Minibinder design against a bacterial mycothiol acetyltransferase

The target was a bacterial mycothiol acetyltransferase. Its site combined strands with accessible backbone groups, helices bearing aromatic side chains, and loops rich in arginine.

Target sequence: MRRAAERWPFLFSDGVQDMKIRPAELRDVPEMSEFLTRLRDMGKRRSPSDADFVRSNYLEDPDRIRCSVAEDANGTVLGFQSLKMATRGNIYDVAPGWGIIGTHIRPEAARQGVGRALFAATLAAAKAAGLAHIDASIAADNPEGLAYYATMGFETYRTPDGLICKRYTV

Starting minibinder, 63 residues: QRPLTEREQARRRALIRAIRRRFRAQGEPAPDDLERMTLRELDRLAFRVGAIDYQEPFAGRRR

Predicted complex (target, then binder):
């Protein structure tokens, strides 16, 4: 059965009207970096957030499958979601050939359906790439991230120090 | 002698690169003993300094 959001995108956008999902582009890098930096400043992120990291890790990573942005009617980036192929010896220690997902949502846009809309595009890309599984490596002190991935259908499959890792079976 | 597998060696190199990149981004010298650290020590250091893009808290307020 087709999801209502595919026919009526406005009905899928709980809390954020006229949200659009599209591939991330280099012109998005400053805005992506800006709100990741705000998350760092709020004490919610330790990972690199500068423009060079954003460009290399989300847009120009040779293992990239897809990076999608969600934007509102004004063109503001509300969040983005990356999907890349796990290679042998990847730093996440994910099985080679799986996907590795990352989700990043602007603080003001949290809990407004942004992550669900992003995942529809990411899952389509995972299927097109022939992935069997997708890893989400989640900090154990991130209860909202844990809940988000559980709601999307990810199940816990390993718990290395400081992390709860969940997988989605595509 | 406990040699690392090829996969473990590749991951070790990736961790060292990520840690060096993290310190460079902060304008600080990386530790000079990274090449002597075990895989577990590198993994813990990378987590502690935020060298790996894990799913960290991104929540706004709710309910």
């Amino acid at each position: 059965m087709r999801r209502a959001a595919e026919r009526w995108p406005f009905l899928f956008s709980d809390g954020v009207q006229d949200m659009k999902i599209r591939p991330a582009e280099l012109r998005d890098v400053p805005e992506m970096s800006e709100f990741l930096t705000r998350l760092r400043d709020m004490g919610k992120r330790r990972s690199p957030s500068d423009a060079d990291f954003v460009r290399s890790n989300y847009l120009e990573d040779p293992d990239r499958i897809r990076c999608s942005v969600a934007e509102d009617a004004n063109g503001t980036v509300l969040g983005f979601q990356s999907l890349k192929m796990a290679t042998r010896g990847n730093i996440y220690d994910v099985a080679p050939g799986w996907g590795i997902i990352g989700t990043h949502i602007r603080p003001e846009a949290a809990r407004q359906g942004v992550g669900r809309a992003l995942f529809a595009a990411t899952l389509a890309a995972a299927k097109a790439a022939g992935l069997a599984h997708i890893d989400a490596s989640i900090a154990a002190d991130n209860p909202e991230g844990l809940a988000y991935y559980a709601t999307m259908g990810f199940e816990t499959y390993r718990t290395p120090d400081g992390l709860i890792c969940k997988r989605y079976t595509v | 002698q406990r040699p690392l597998t090829e996969r473990e060696q590749a991951r070790r190199r990736a961790l060292i690169r990520a840690i060096r990149r993290r310190f460079r981004a902060q304008g600080e010298p990386a530790p000079d003993d990274l090449e002597r650290m075990t895989l577990r020590e590198l993994d813990r250091l990378a987590f502690r300094v935020g060298a790996i893009d894990y799913q960290e808290p991104f929540a706004g307020r709710r309910r």

All structures and binding effects here were computed, and none was tested experimentally. The binder met the site with two helices and a C-terminal loop. Each mutant was compared with the parent, meaning the best design up to that point, and its swaps were carried forward only where stated.

Relative to the parent, R11K+F47R+R62F was predicted to bind worse. K11 formed a salt bridge with target D93 but lost arginine's hydrogen bond to the target I91 backbone. R47 traded aromatic packing on target G162 and L163 for a hydrogen bond to the D161 backbone, and F62 found no stable partner. Either loss could have mattered.

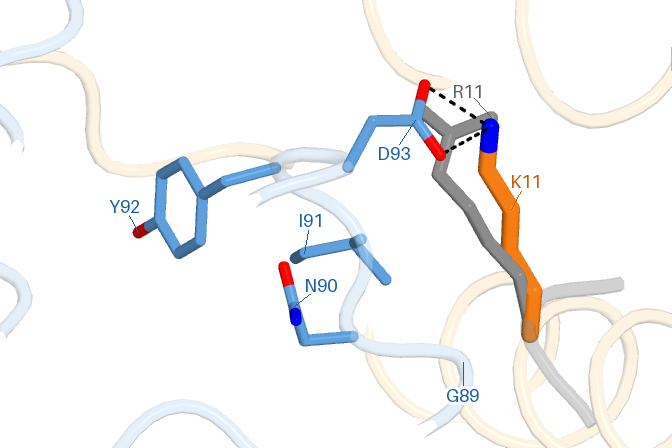
R11K near target G89, I91 and D93, with the old side chain gray, the new one orange and target residues blue. The close-ups each come from a single predicted structure, whose polar contacts are dashed; the text follows the consensus of the predictions, so the two can differ.

The R62G+R63L mutant bound about the same in the model. G62 removed a positive charge near target R111, and L63 settled against target Y148. Both looked chemically helpful, but together they brought no clear benefit.

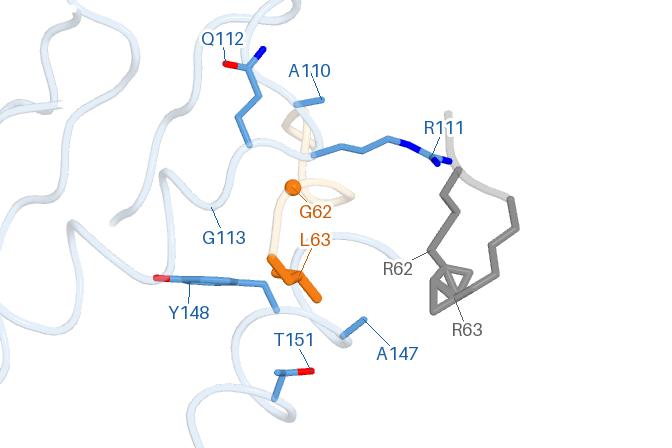
R62G+R63L near target A110, R111 and Y148, with the old binder overlaid on the new pose.

For R61K, predicted binding was essentially unchanged. The arginine had only grazed target R111 and the lysine made no lasting contact, so little seemed to be at stake.

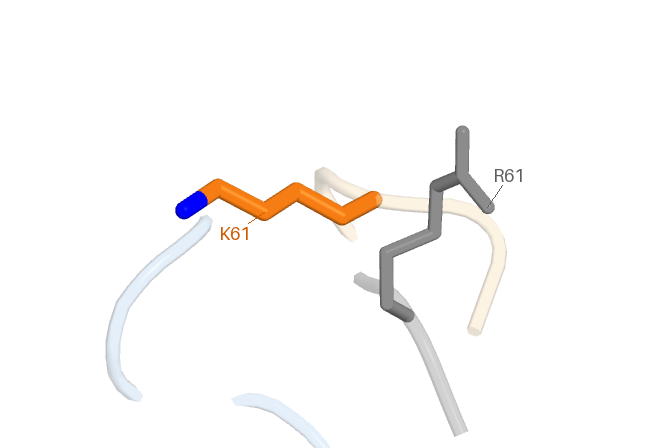
R61K, with no target residue close enough to draw.

R11Y amounted to a large loss in predicted binding. In helix 1, R11 had lain along target G89, N90, I91 and D93, hydrogen bonding to that loop's backbone. The tyrosine met target F53 instead, in a shifted pose. A rigid ring probably could not replace arginine's reach and hydrogen bond donors.

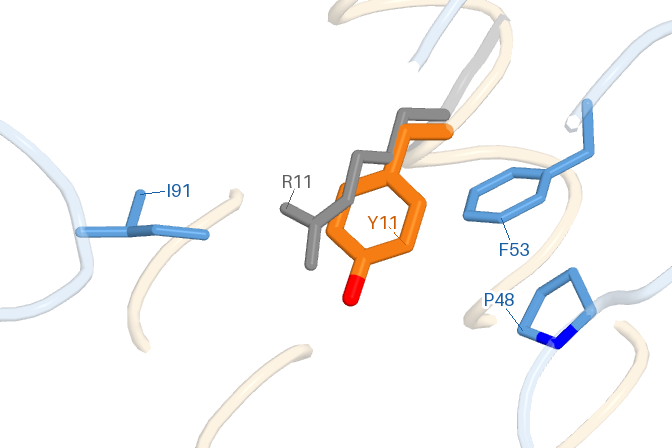
R11Y with target P48, F53 and I91, the old binder overlaid on the new pose.

In silico, R22Y+D53F looked like a major downgrade, and no reliable pose emerged. Binder R22 had hydrogen bonded to the target R46 backbone, while binder D53 had formed a salt bridge with target R45 and hydrogen bonds with N57 and Y58. Phenylalanine can make neither kind of side-chain bond, though this mutant did not separate the two swaps.

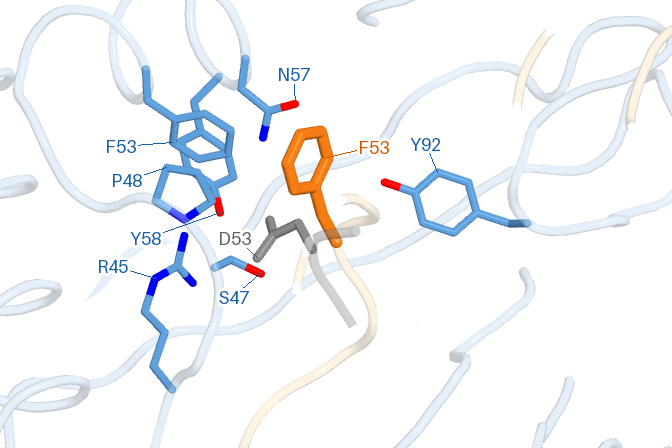
D53F near target R45, F53, N57 and Y58.

Predicted affinity decreased after F47D+E56S+A59R. D47 gave up the packing on target G162 and L163, and R59 put a positive charge beside target R46. The pose shifted, with S56 bonding to target R45, T103 and H104 where glutamate had bonded to R46, S47 and N142. No single swap could be blamed.

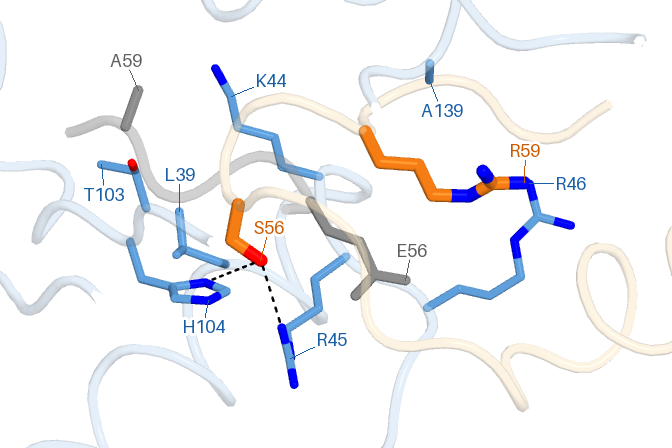
E56S+A59R near target R45, R46, T103 and H104, the old binder overlaid on the new pose.

Compared with the parent, E56Q+R63N was expected to bind about equally. Q56 kept the hydrogen bonds to target R46 and N142 but lost those to S47, and position 63 stayed free. A negative charge at 56 therefore seemed dispensable.

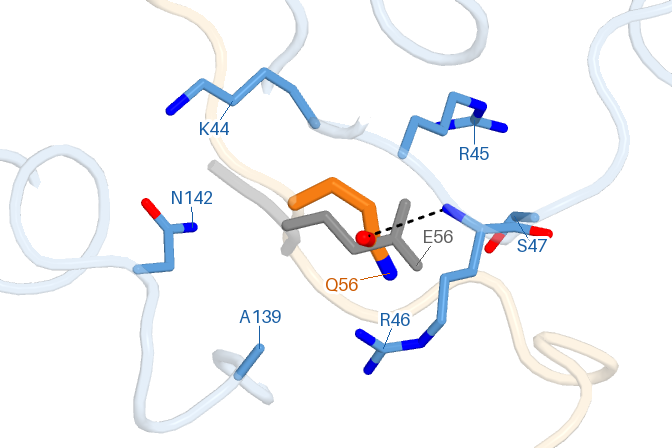
E56Q near target R45, R46, S47 and N142.

The D43Q+P57G mutant bound better in the model and became the parent. Glycine has the backbone NH that proline lacks, along with more freedom to turn, and G57 made a backbone hydrogen bond with target K44. Q43 only brushed target D161, but removing an acid there may have helped binder R40 form its new salt bridge with that residue. Either swap could have driven the gain.

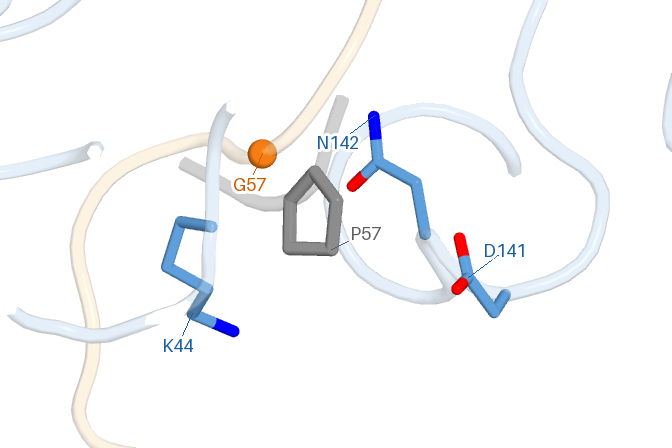
P57G near target K44, D141 and N142.

For A14Y+Q55F+E56T, predicted binding was far weaker. Binder Q55 had hydrogen bonded with target T103, S137, A139, N142 and Y149, whereas F55 merely rested on target Y92 and I100. T56 lost the bonds to target R46 and S47, and Y14 left target I91 for the region around D61. The added bulk may have forced the accompanying change of pose.

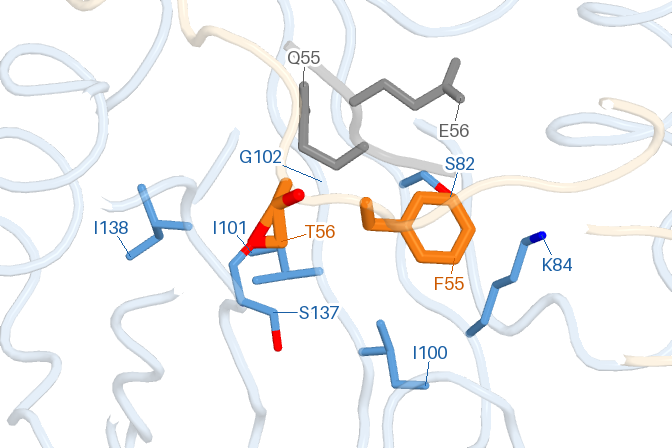
Q55F+E56T near target I100, G102 and S137, the old binder overlaid on the new pose.

E56S+F58P+A59L came out as a predicted gain and became the parent. S56 hydrogen bonded to target R45 and H104 and paired its backbone with T103 and I105. L59 took over the surface of target T103, I105, G145 and Y148 that binder F58 had covered, while P58 lay against target I105, R106, P107 and A110. Since E56S had also appeared in a losing mutant, its value probably depended on the accompanying swaps.

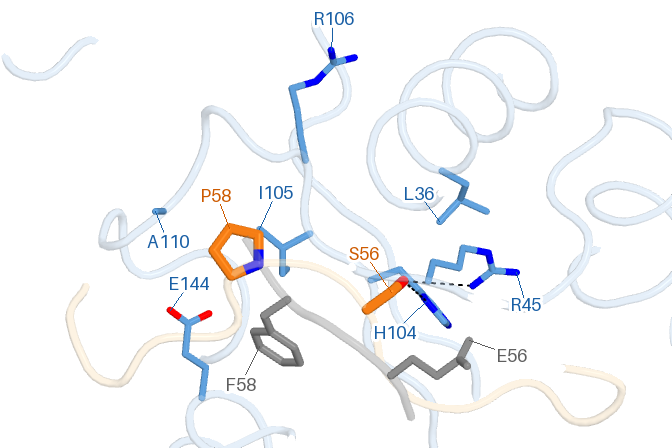
E56S+F58P near target R45, H104, I105 and A110.

When modeled, S56E+G57P looked like a severe setback. E56 returned to target R46 and N142, abandoning the bonds to T103, H104 and I105. Both residues had been present at the start, which suggested that one or both no longer suited the rearranged loop.

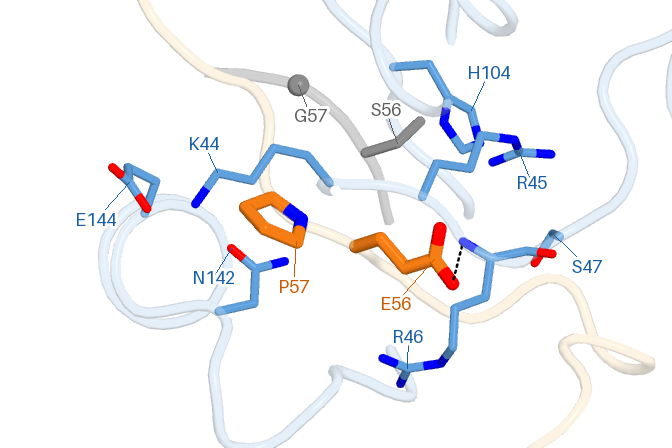
S56E+G57P near target K44, R45, R46, H104 and N142.

Computed affinity fell sharply after I52M+P58W. M52 preserved isoleucine's contacts with target S47, I91 and Y92. W58, however, left the patch around target P107 for K44, and binder S56 lost its hydrogen bond to target R45. This pointed to the bulky tryptophan, although it was not tested alone.

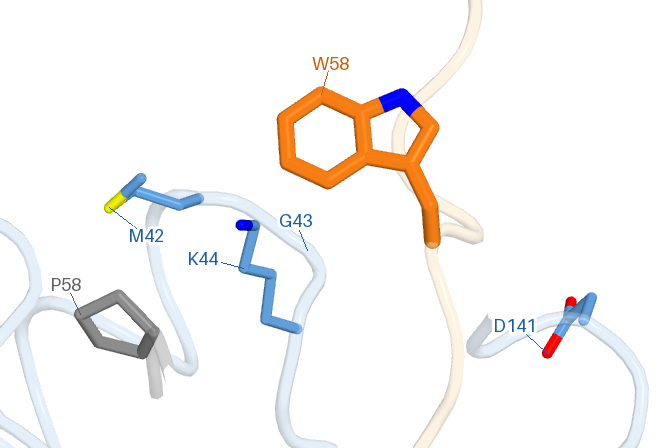
P58W near target M42, G43, K44 and D141, the old binder overlaid on the new pose.

Relative to the parent, R22Q was predicted to bind better, and it was carried forward. Glutamine kept both the hydrogen bond to the target R46 backbone and the packing on P48, while binder R21 gained contact with target F53. The contacts explained little, but shedding a positive charge beside a basic target loop may have helped.

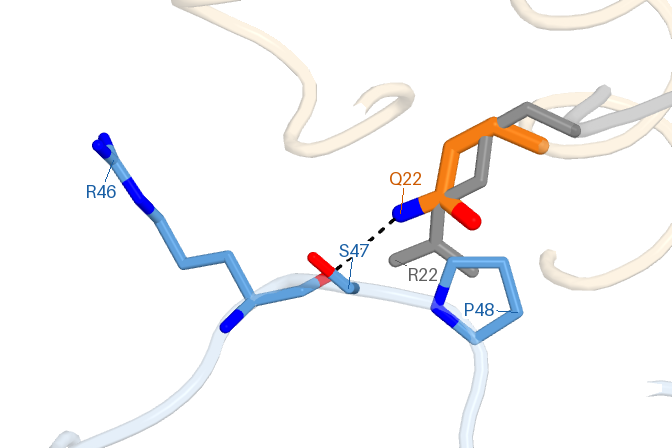
R22Q near target R46, S47 and P48.

The L59I mutant bound worse in the model. Isoleucine touched the same target residues as leucine, but binder S56 lost its backbone bond to target I105, and binder P58 slipped off that residue too. Branching closer to the backbone probably nudged the loop out of place.

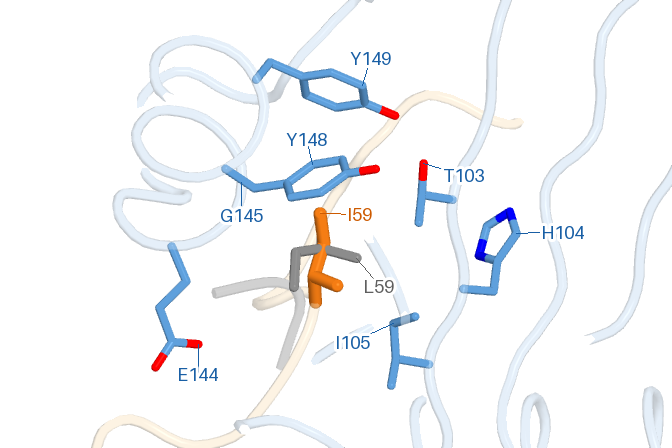
L59I near target T103, I105, G145 and Y148.

For Q55L, the modeled interface bound far worse. Glutamine had hydrogen bonded to target Y149 and to the backbone of I101, T103 and S137. Leucine, similar in size but nonpolar, offered only packing on target T103, G145 and Y149, and neighboring binder residues lost their hold on target I105. The pocket apparently needed the amide's hydrogen bonds.

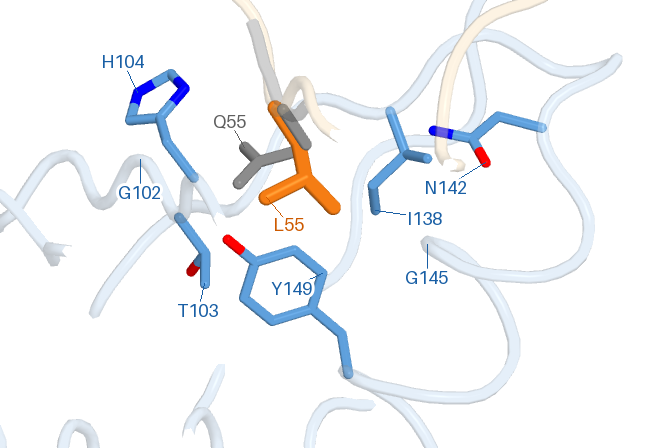
Q55L near target G102, T103, G145 and Y149.

F47L made no real difference to predicted binding. Leucine stayed on target G162 and let go of L163, suggesting that a smaller hydrophobic side chain sufficed at this position in helix 2.

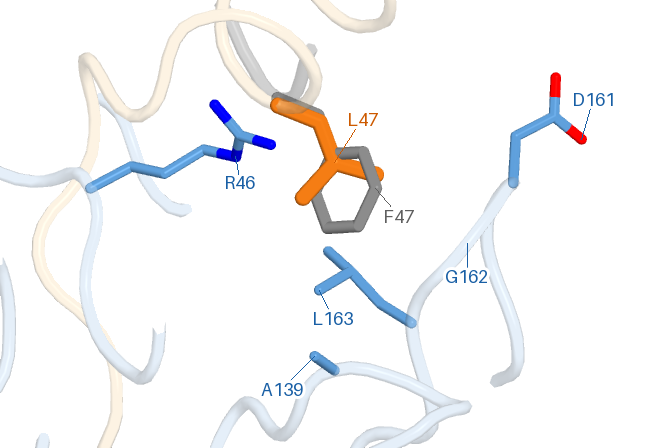
F47L near target D161, G162 and L163.

In silico, R7T looked neutral. Threonine still leaned on target R88 but lost the salt bridge to target D93, which seemingly contributed little.

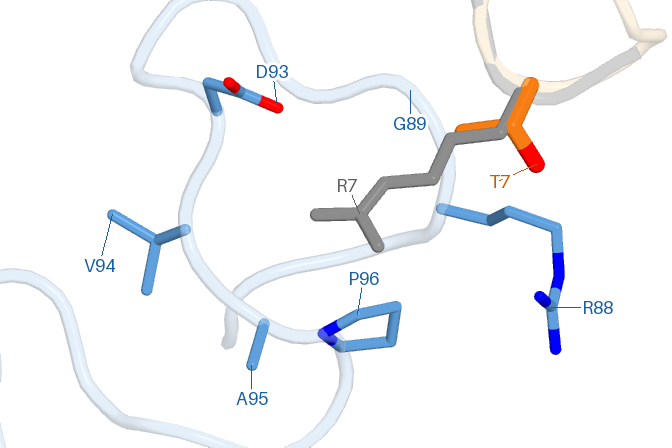
R7T near target R88, D93 and P96.

Predicted affinity was maintained after A14R+R20E+R48E. R14 exchanged alanine's packing on target I91 for hydrogen bonds to the R88 and G89 backbone, perhaps an even trade. Binder position 20 remained off the interface, and position 48 only skimmed target R46 with either charge.

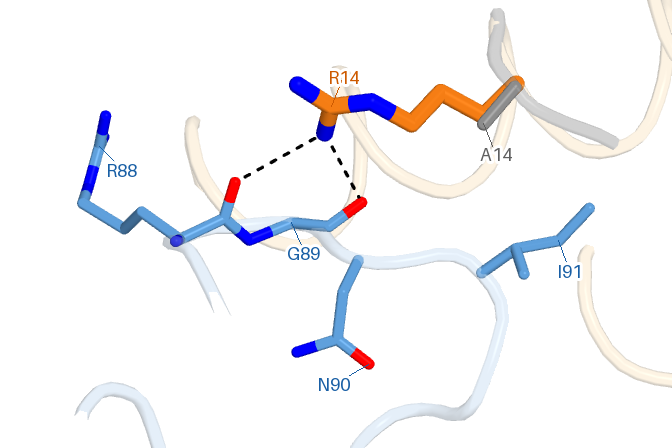
A14R near target R88, G89 and I91.

Against the parent, D53G was predicted to bind far worse. Glycine lost the salt bridge to target R45, the hydrogen bonds to N57 and Y58, and the packing on F53 and Y58. This single swap supported an anchoring role for the aspartate, though extra loop flexibility may have added to the cost.

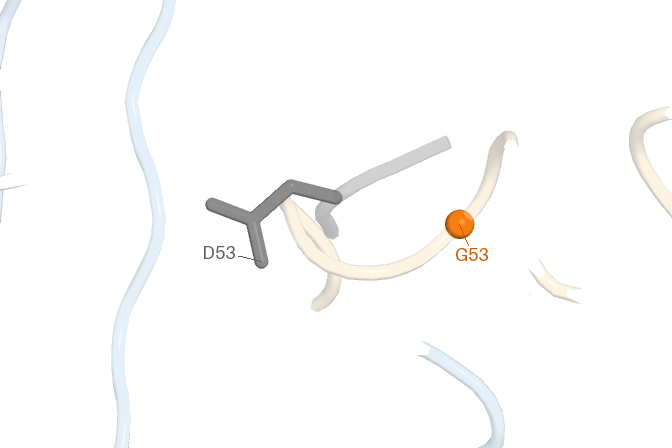
D53G with the old binder overlaid on the new pose and no target residue close enough to draw.

The best design overall carried R22Q+D43Q+E56S+P57G+F58P+A59L. It was predicted to bind far better than the starting minibinder, with a confidently modeled interface.

Final sequence: QRPLTEREQARRRALIRAIRRQFRAQGEPAPDDLERMTLRELQRLAFRVGAIDYQSGPLGRRR

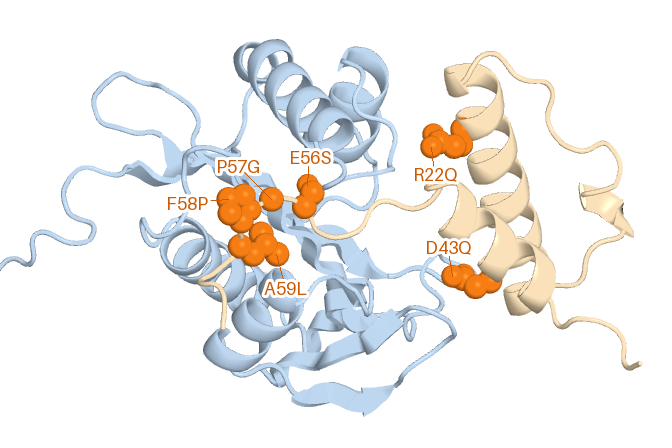
The final complex, with the target pale blue, the binder pale orange and side chains that differ from the start as orange spheres.

Taken together, the predictions favored a binder anchored by polar side chains in its C-terminal loop: aspartate at 53 facing target R45, N57 and Y58, and glutamine at 55 bonding to the target's strand backbone and Y149. Beyond these they favored, as a set, a small polar serine at 56, glycine at 57, proline at 58, and leucine at 59 against target I105 and Y148. On the helices they preferred arginine at 11 along the target loop around I91, neutral glutamine at 22 beside target R46, and probably a hydrophobic residue at 47 near target G162.

The predictions argued against removing the polar groups at binder positions 53 and 55, placing tyrosine at 11, or using isoleucine at 59. Tryptophan at 58, a charge at 47, and a return to glutamate and proline at 56 and 57 were also disfavored, though only in combined swaps. The changes tried at 7, 20, 48, 61 and 63 offered little.